# Side-chain swaps in a minibinder against a DUF3291 protein

The target was a DUF3291 domain-containing protein from Actinomycetes.

Target sequence: MTGAGPHRAVASDRQLAQANVARLRHPVGDPRVAGFVAALDRVNHLADHAPGFVWRHVAEHGHVAVSDEDPLVVLNISVWRDYPALHAFTYRSHHGHFTRRRAEWFERLPQPSTVLWWVAAGTHPTPADALARLAHLRRHGPTPSAFSLRARFDGSGRPERRRGRLADQE

Starting binder: MDYEEALKELDNHIYYTDGLITVKDMEEIIKWLKKKGFSKKVIDKLEKLKDEAKKKGSPDNYGDALEALFEFMDFLEEEKKKEEQ

This is the structural model for those sequences.
């Protein structure tokens, strides 16, 4: 925070950004999606206290509508120390209980709807940044600049190896 | 067999559940694959991965099932390549 040596901060402090886009079946405020709003508050609270959590975009209900032209689209953006931290939070049972009702609240979307990318420590991605990364992933497939949960890249831009698949890599 | 359709449907499942895949979801996927006429080899692969995920995780540990599904998708990609030769 003190901004001493920029080389120390940049070289050692890459962090993992995550964004997820979803389209509500009904507007925020409609009783049919009230459960989503309640679940979001609890999930955000859990995330704020999770090991490896860094930052999340804060807006009404923790999301930003993509545009006035489609107020049903919500965007969730957060930053984590690394993928293991994001993974551990995402797949804990408490989070699972709240997101199990996703089909009640959201429509199916053309894939993909979740994008990952690395940022310099202290970076707070904007909704525009996140949407650009998602568009890049959709157009090109996974790349070091924008990738998916299945096909990940490390902070140096190298493909991450799935241990069970590549166990004899030495 | 239409591996591309299966891969797209699996991506949709992951989206719809926000990646919170359960053993129950894997059972439903197996039923879907059987209905679509996928080979015994393909079905057995997912059955094995499902059973392994079930043994590893507690009832509330979704991460094991998701990683198993990712491995299955990798397997489908390889099978698709073989069929295109």
């Amino acid at each position: 925070m003190t901004g001493a040596g920029p080389h120390r901060a940049v070289a050692s402090d890459r962090q993992l950004a995550q964004a997820n886009v979803a389209r509500l079946r009904h507007p925020v405020g409609d009783p049919r999606v009230a459960g989503f709003v309640a679940a979001l508050d609890r999930v955000n609270h859990l995330a704020d206290h999770a090991p490896g959590f860094v930052w999340r975009h804060v807006a009404e209900h923790g999301h930003v509508a993509v545009s006035d032209e489609d107020p049903l689209v919500v965007l969730n953006i957060s930053v984590w120390r690394d993928y293991p931290a994001l993974h551990a939070f995402t797949y804990r049972s408490h989070h699972g209980h709240f997101t199990r009702r996703r089909a009640e609240w959201f429509e199916r979307l053309p894939q993909p709807s979740t994008v990952l990318w690395w940022v310099a420590a202290g970076t707070h991605p904007t909704p525009a940044d996140a949407l650009a990364r998602l568009a890049h992933l959709r157009r090109h497939g996974p790349t070091p600049s924008a990738f998916s949960l299945r096909a990940r890249f490390d902070g140096s831009g190298r493909p991450e190896r799935r241990r069970g698949r590549l166990a004899d890599q030495e | 067999m239409d591996y591309e359709e299966a891969l797209k449907e699996l991506d949709n499942h992951i989206y719809y559940t926000d990646g919170l895949i359960t053993v129950k979801d894997m059972e439903e996927i197996i039923k879907w694959l059987k209905k679509k006429g996928f080979s015994k080899k393909v079905i057995d692969k997912l059955e094995k991965l499902k059973d392994e995920a079930k043994k590893k995780g507690s009832p509330d540990n979704y991460g094991d099932a998701l990683e198993a599904l990712f491995e299955f998708m990798d397997f489908l990609e390889e099978e698709k390549k073989k069929e295109e030769q």

All structures and changes in binding were computational predictions, and none was checked by experiment.

## 1. D11N and Y15W

In binder helix 1, Asp11 had no lasting contact, while Tyr15 touched target Leu109, Gln111 and Ser113 and hydrogen-bonded through its backbone to Arg102. The modelled interface was essentially unchanged, so the starting design remained the reference. Asn11 stayed free, and Trp15 lay along target Pro110, Gln111 and Pro112, apparently trading one set of contacts for another.

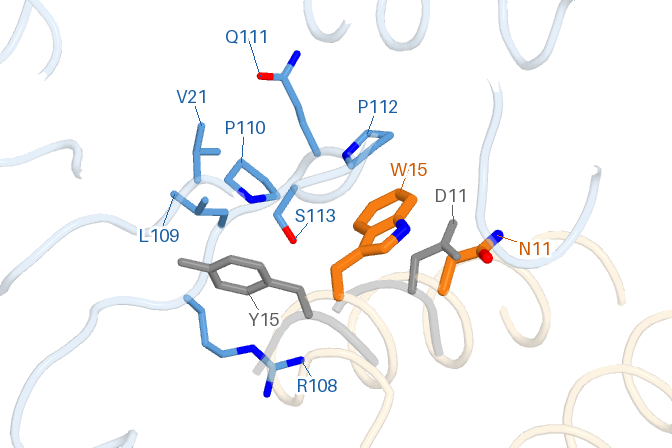
Y15W and D11N near target Arg108 to Ser113, with old side chains gray, new ones orange and target residues blue. The close-ups each come from a single predicted structure, whose polar contacts are dashed; the discussion ignores those that don't recur across predictions.

## 2. T17I and L20M

Binder Thr17, in helix 1, grazed target Thr99 and Arg102; Leu20, in the following loop, rested against Tyr91, Gly96 and Thr99. Predicted binding held level, and neither swap was kept. Ile17 remained peripheral, while Met20 met target Thr90 and Tyr91, plausibly a comparable nonpolar fit.

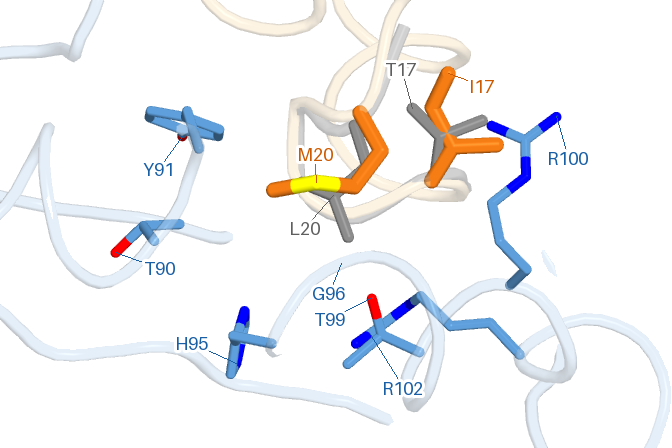
L20M and T17I near target Thr90, Tyr91, Thr99 and Arg102.

## 3. N12K and Y62T

Binder Asn12, in helix 1, brushed target Arg108 and Leu109, and Tyr62, in helix 4, lay against Tyr91 and Gly96. The modelled interface improved, making this design the reference. Lys12 found no regular partner, but the binder shifted: Thr62 and Gly63 hydrogen-bonded to the backbone of target Tyr91, and binder Asp64 paired with target Arg92. Removing the bulky ring may have allowed a closer approach, although neither swap was tested alone.

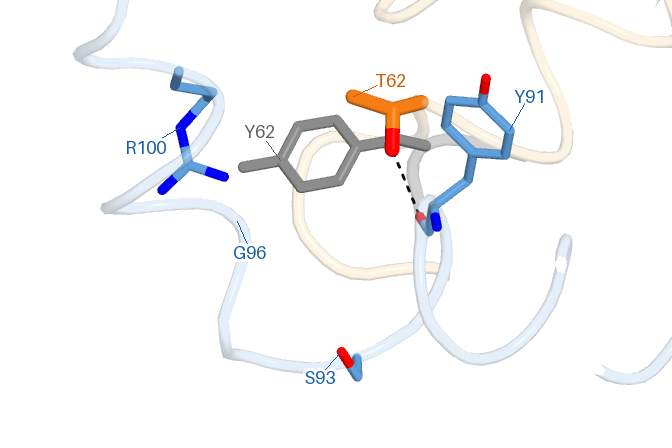
Y62T near target Tyr91, Ser93 and Gly96.

## 4. E67W and F70Q

In binder helix 4, Glu67 touched target His87, and Phe70 contacted Leu149, Arg150 and Arg162. By the model, the variant was far less likely to bind, and it was dropped. It could not be placed reliably, leaving its contacts unknown. Crowding by tryptophan or loss of the phenylalanine's nonpolar surface could have been responsible.

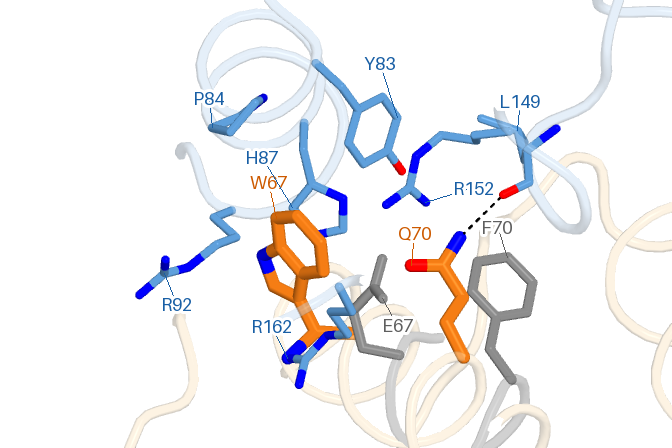
E67W and F70Q near target His87, Leu149 and Arg162.

## 5. D60E and D64Y

Binder Asp60, in the loop before helix 4, formed a salt bridge with target Arg100, and Asp64, within that helix, formed one with Arg92. The modelled interaction stayed about as strong, and the reference stood. Glu60 only skimmed the target around His94, while Tyr64 lay against Arg92 and Leu166. New packing may have offset the lost charge pairs.

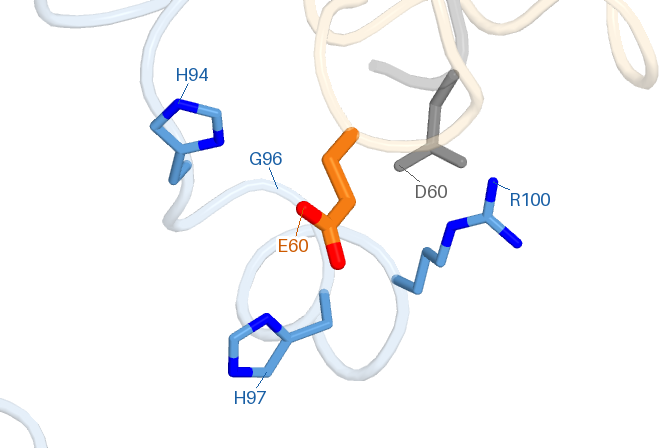
D60E near target His94, Gly96 and Arg100.

## 6. D60Y

This swap replaced only binder Asp60, the loop partner of target Arg100. It was expected neither to help nor to hurt, and was not retained. Tyr60 settled against target His94 and Gly96, suggesting that the salt bridge was replaceable in this pose.

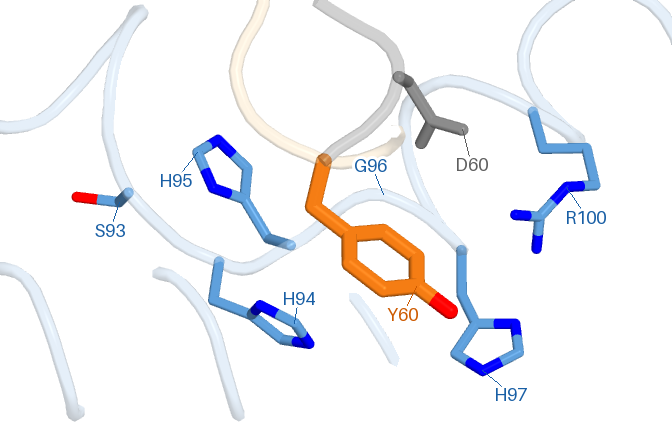
D60Y near target His94, Gly96 and Arg100, with the old binder overlaid on the new pose.

## 7. L66I

Binder Leu66, in helix 4, leaned on target Tyr91. The modelled interface deteriorated, so leucine stayed. Ile66 still reached Tyr91, but the binder moved. The contacts did not explain the decline, though isoleucine's branching near the backbone generally suits helices less well.

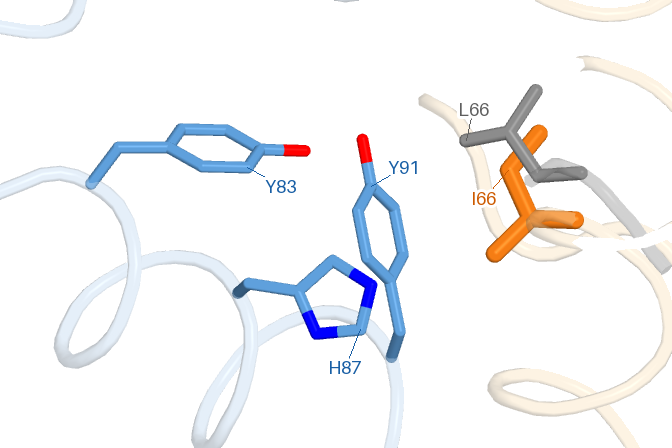
L66I near target Tyr83, His87 and Tyr91.

## 8. Y16F

Binder Tyr16, in helix 1, lay against target Arg108. Removing its hydroxyl made little difference to predicted binding, and the reference was retained. Phe16 touched target Arg108 and Leu109, so the ring seemed sufficient here.

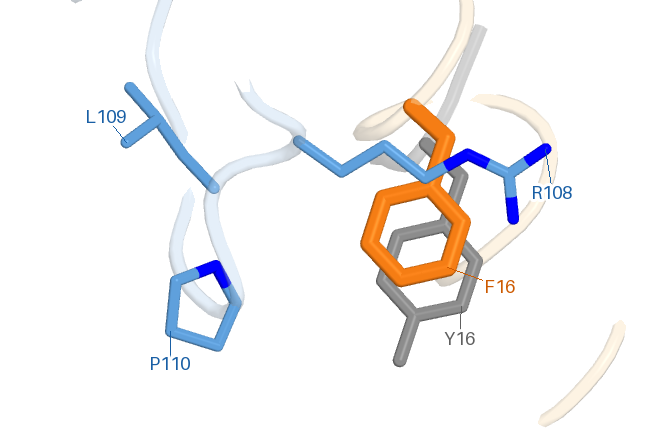
Y16F beside target Arg108, Leu109 and Pro110.

## 9. Y15H and F70Y

Binder Tyr15 contacted target Gln111 and Pro112 from helix 1, while Phe70 met Leu149, Arg150 and Arg162 from helix 4. The modelled interaction got weaker, and the pair was discarded. No dependable pose emerged. An added hydroxyl may have fitted poorly near target Leu149, but this round could not separate the swaps.

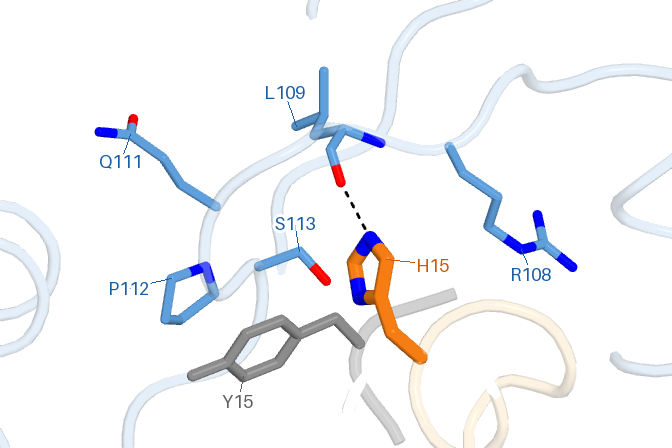
Y15H near target Gln111, Pro112 and Ser113.

## 10. Y15H and N61D

Binder Tyr15 again started against target Gln111 and Pro112, and Asn61, in the loop before helix 4, had no persistent contact. The modelled interface improved greatly, and this became the reference. In a shifted pose, His15 kept both contacts and added a backbone hydrogen bond to target Ser113, while Asp61 formed a salt bridge with Arg92. Binder Leu20 also gained target His95 and Arg102. Both the smaller ring and the new charge may have contributed, and the result cast suspicion on F70Y in round 9.

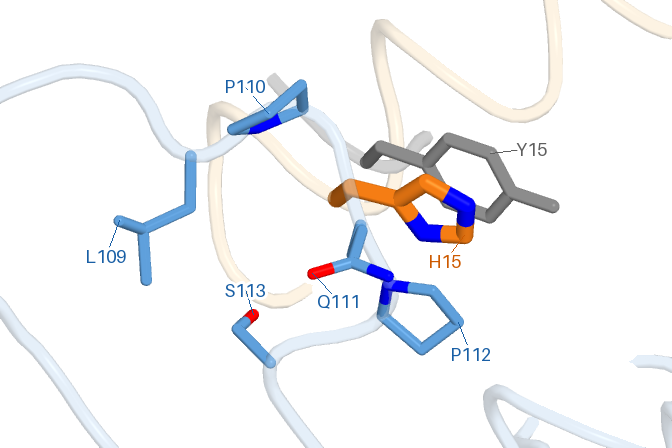
Y15H beside target Pro110, Gln111, Pro112 and Ser113.

## 11. H15Y

This reversal restored tyrosine at binder His15, which touched target Gln111 and Pro112 and bonded to Ser113. The modelled interaction became much weaker, so histidine stayed. Tyr15 preserved those contacts and added Pro110, yet binder Leu20 and Asp25 lost their bonds to target Arg102. With Asp61 present, the smaller ring evidently mattered, perhaps by letting the neighboring loop seat properly.

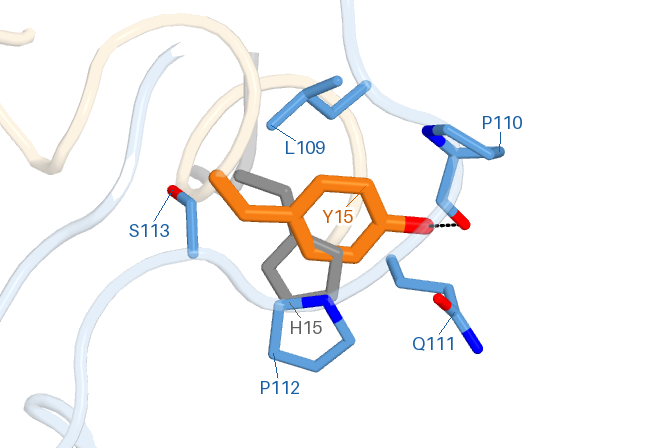
H15Y beside target Pro110, Gln111, Pro112 and Ser113.

## 12. D18N

Binder Asp18, in the loop after helix 1, hydrogen-bonded to target Asn20, Ser113 and Thr114. By the model, the variant was more likely to bind, and it became the reference. Asn18 bonded to target Ser113 and the Val21 backbone, and through its own backbone to Tyr91. Binder Tyr16 also gained target Arg102, Phe106 and Glu107. Unlike a carboxylate, an amide can donate hydrogen bonds, which probably suited the target backbone.

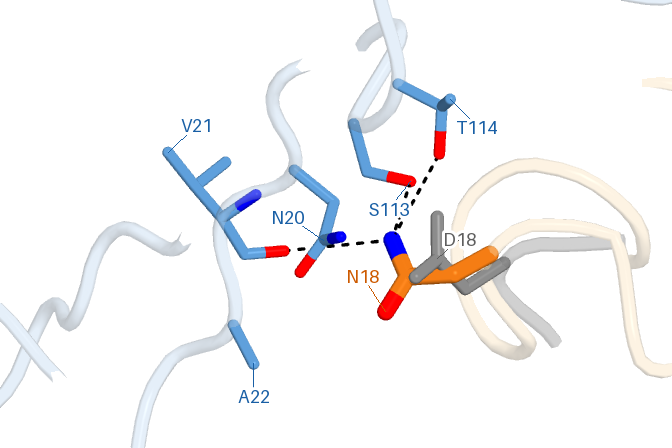
D18N near target Asn20, Val21, Ser113 and Thr114.

## 13. P59S

Binder Pro59, in the loop before helix 4, touched target Gly96. The swap was expected to hurt and was rejected. Ser59 held no lasting contact, and binder Tyr16 lost target Phe106. Proline likely supplied both a small packing surface and loop rigidity.

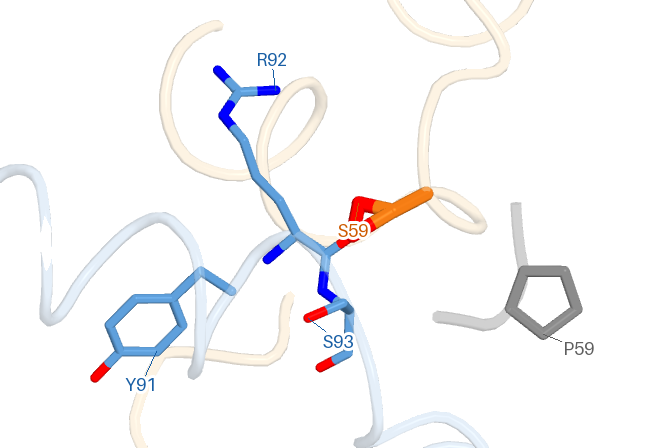
P59S near target Tyr91, Arg92 and Ser93, with the old binder overlaid on the new pose.

## 14. E77W

Binder Glu77, in helix 4, formed a salt bridge with target Arg150. The modelled interface deteriorated sharply, and glutamate was kept. The binder adopted a different pose, with Trp77 against target Arg14, Pro144, Ser156 and Gly157. Replacing the charge with a bulky ring probably removed an anchor for this helix.

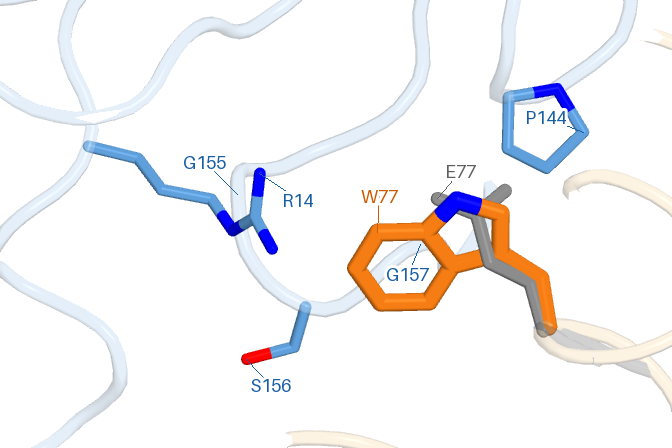
E77W near target Arg14, Pro144, Ser156 and Gly157, with the old binder overlaid on the new pose.

## 15. L20P

Binder loop residue Leu20 nestled among target Thr90, Tyr91, His95 and Thr99, its backbone bonded to Arg102. Binding became far less likely in the model, so the reference stood. Pro20 lost only His95, but the pose moved and binder His15 left target Gln111 and Pro112. The short, rigid ring may have underfilled the site and distorted the loop.

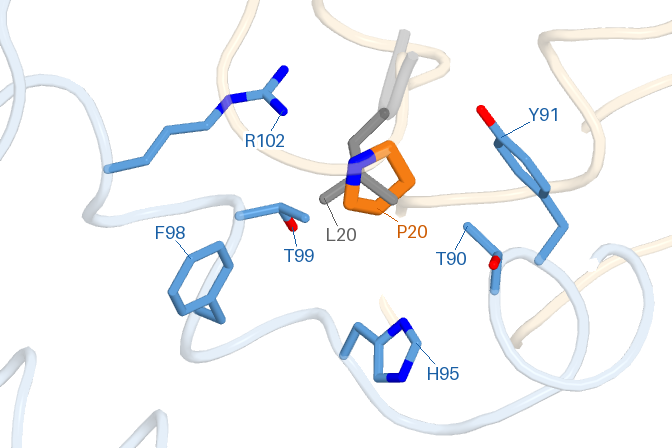
L20P among target Thr90, Tyr91, His95, Thr99 and Arg102.

## 16. D60Y

Binder loop residue Asp60 by now hydrogen-bonded to the backbone of target Ser93, His95 and Gly96. The modelled interaction weakened, and aspartate stayed. Tyr60 merely touched Gly96, and binder Tyr16 lost target Arg102, Phe106 and Glu107. The same swap had been neutral in round 6, presumably because Asp60 had not yet acquired these backbone bonds.

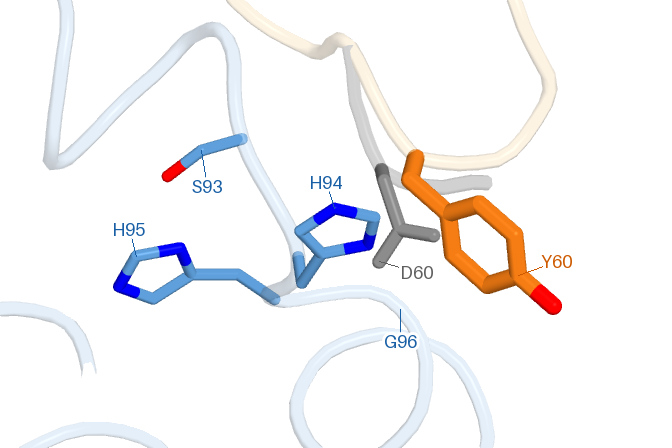
D60Y near target Ser93, His94, His95 and Gly96.

## 17. L20Y and K56Y

Binder Leu20 occupied its site between target Thr90 and Arg102, while Lys56, in helix 3, only grazed Gln169. The pair was expected to hurt badly and was not kept. Tyr20 lost target His95 and the backbone bond to Arg102, Tyr56 found no partner, and binder Tyr16 again left target Phe106 and Glu107. An oversized ring at position 20 was the likelier cause, though it was not isolated.

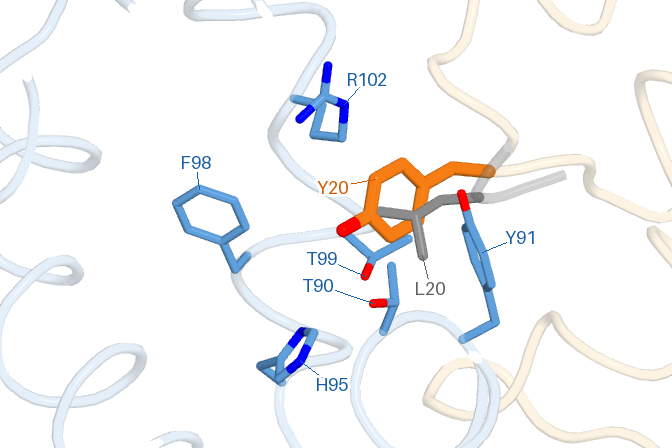
L20Y among target Thr90, Tyr91, His95, Thr99 and Arg102.

## 18. E52T

Binder Glu52, in helix 3, had no regular contact with the target. The modelled interface was about the same, and the reference remained. Thr52 was equally detached, which probably explained the indifference.

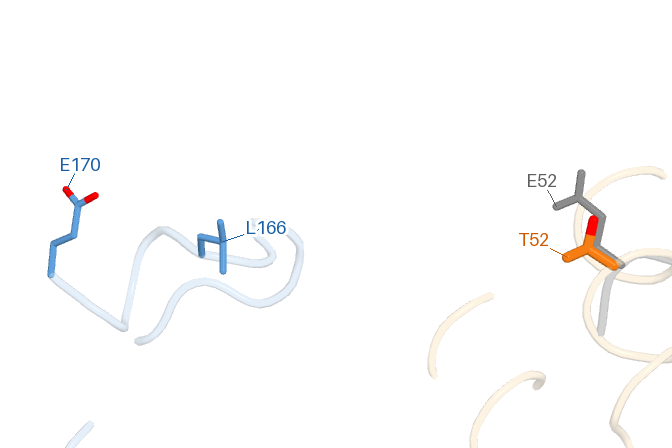
E52T with target Leu166 and Glu170.

## Final design and target preferences

The best design came from round 12 and carried N12K, Y15H, D18N, N61D and Y62T. Its interface was confidently modelled, and it was predicted to bind far better than the start.

Final binder: MDYEEALKELDKHIHYTNGLITVKDMEEIIKWLKKKGFSKKVIDKLEKLKDEAKKKGSPDDTGDALEALFEFMDFLEEEKKKEEQ

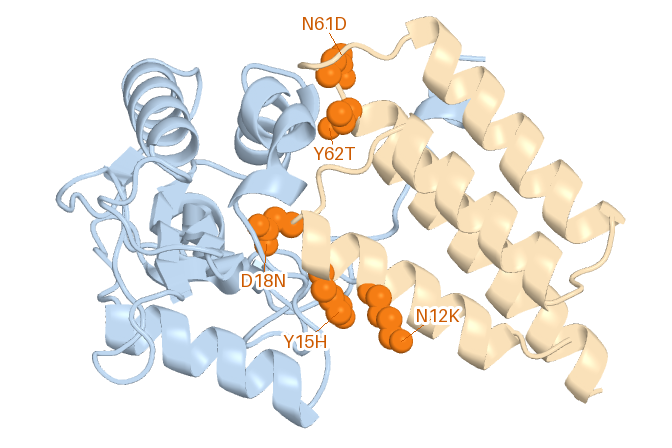
The final complex, with the target pale blue, the binder pale orange and side chains that differ from the start as orange spheres.

Around binder helix 1, the predictions favored histidine over tyrosine at 15, against target Gln111 and Pro112, and a neutral amide at 18, near Val21 and Ser113. Either aromatic ring tried at 16 served beside target Arg108. Position 20 suited a flexible aliphatic side chain against target Tyr91, with leucine retained and methionine tolerated earlier.

Along the target's Tyr91 to Gly96 stretch, they favored binder Pro59, Asp60 for backbone hydrogen bonds, and Leu66. Asp61, facing target Arg92, and the small, polar Thr62 also belonged to improved designs, though each arrived with another swap. Farther along helix 4, binder Phe70 covered target Leu149, while Asp74 and Glu77 paired with Arg150.

The models argued against proline at binder position 20, serine at 59, isoleucine at 66, tryptophan at 77 and, once its loop was seated, tyrosine at 60. Paired swaps also suggested avoiding tyrosine at 20 and polar replacements for Phe70.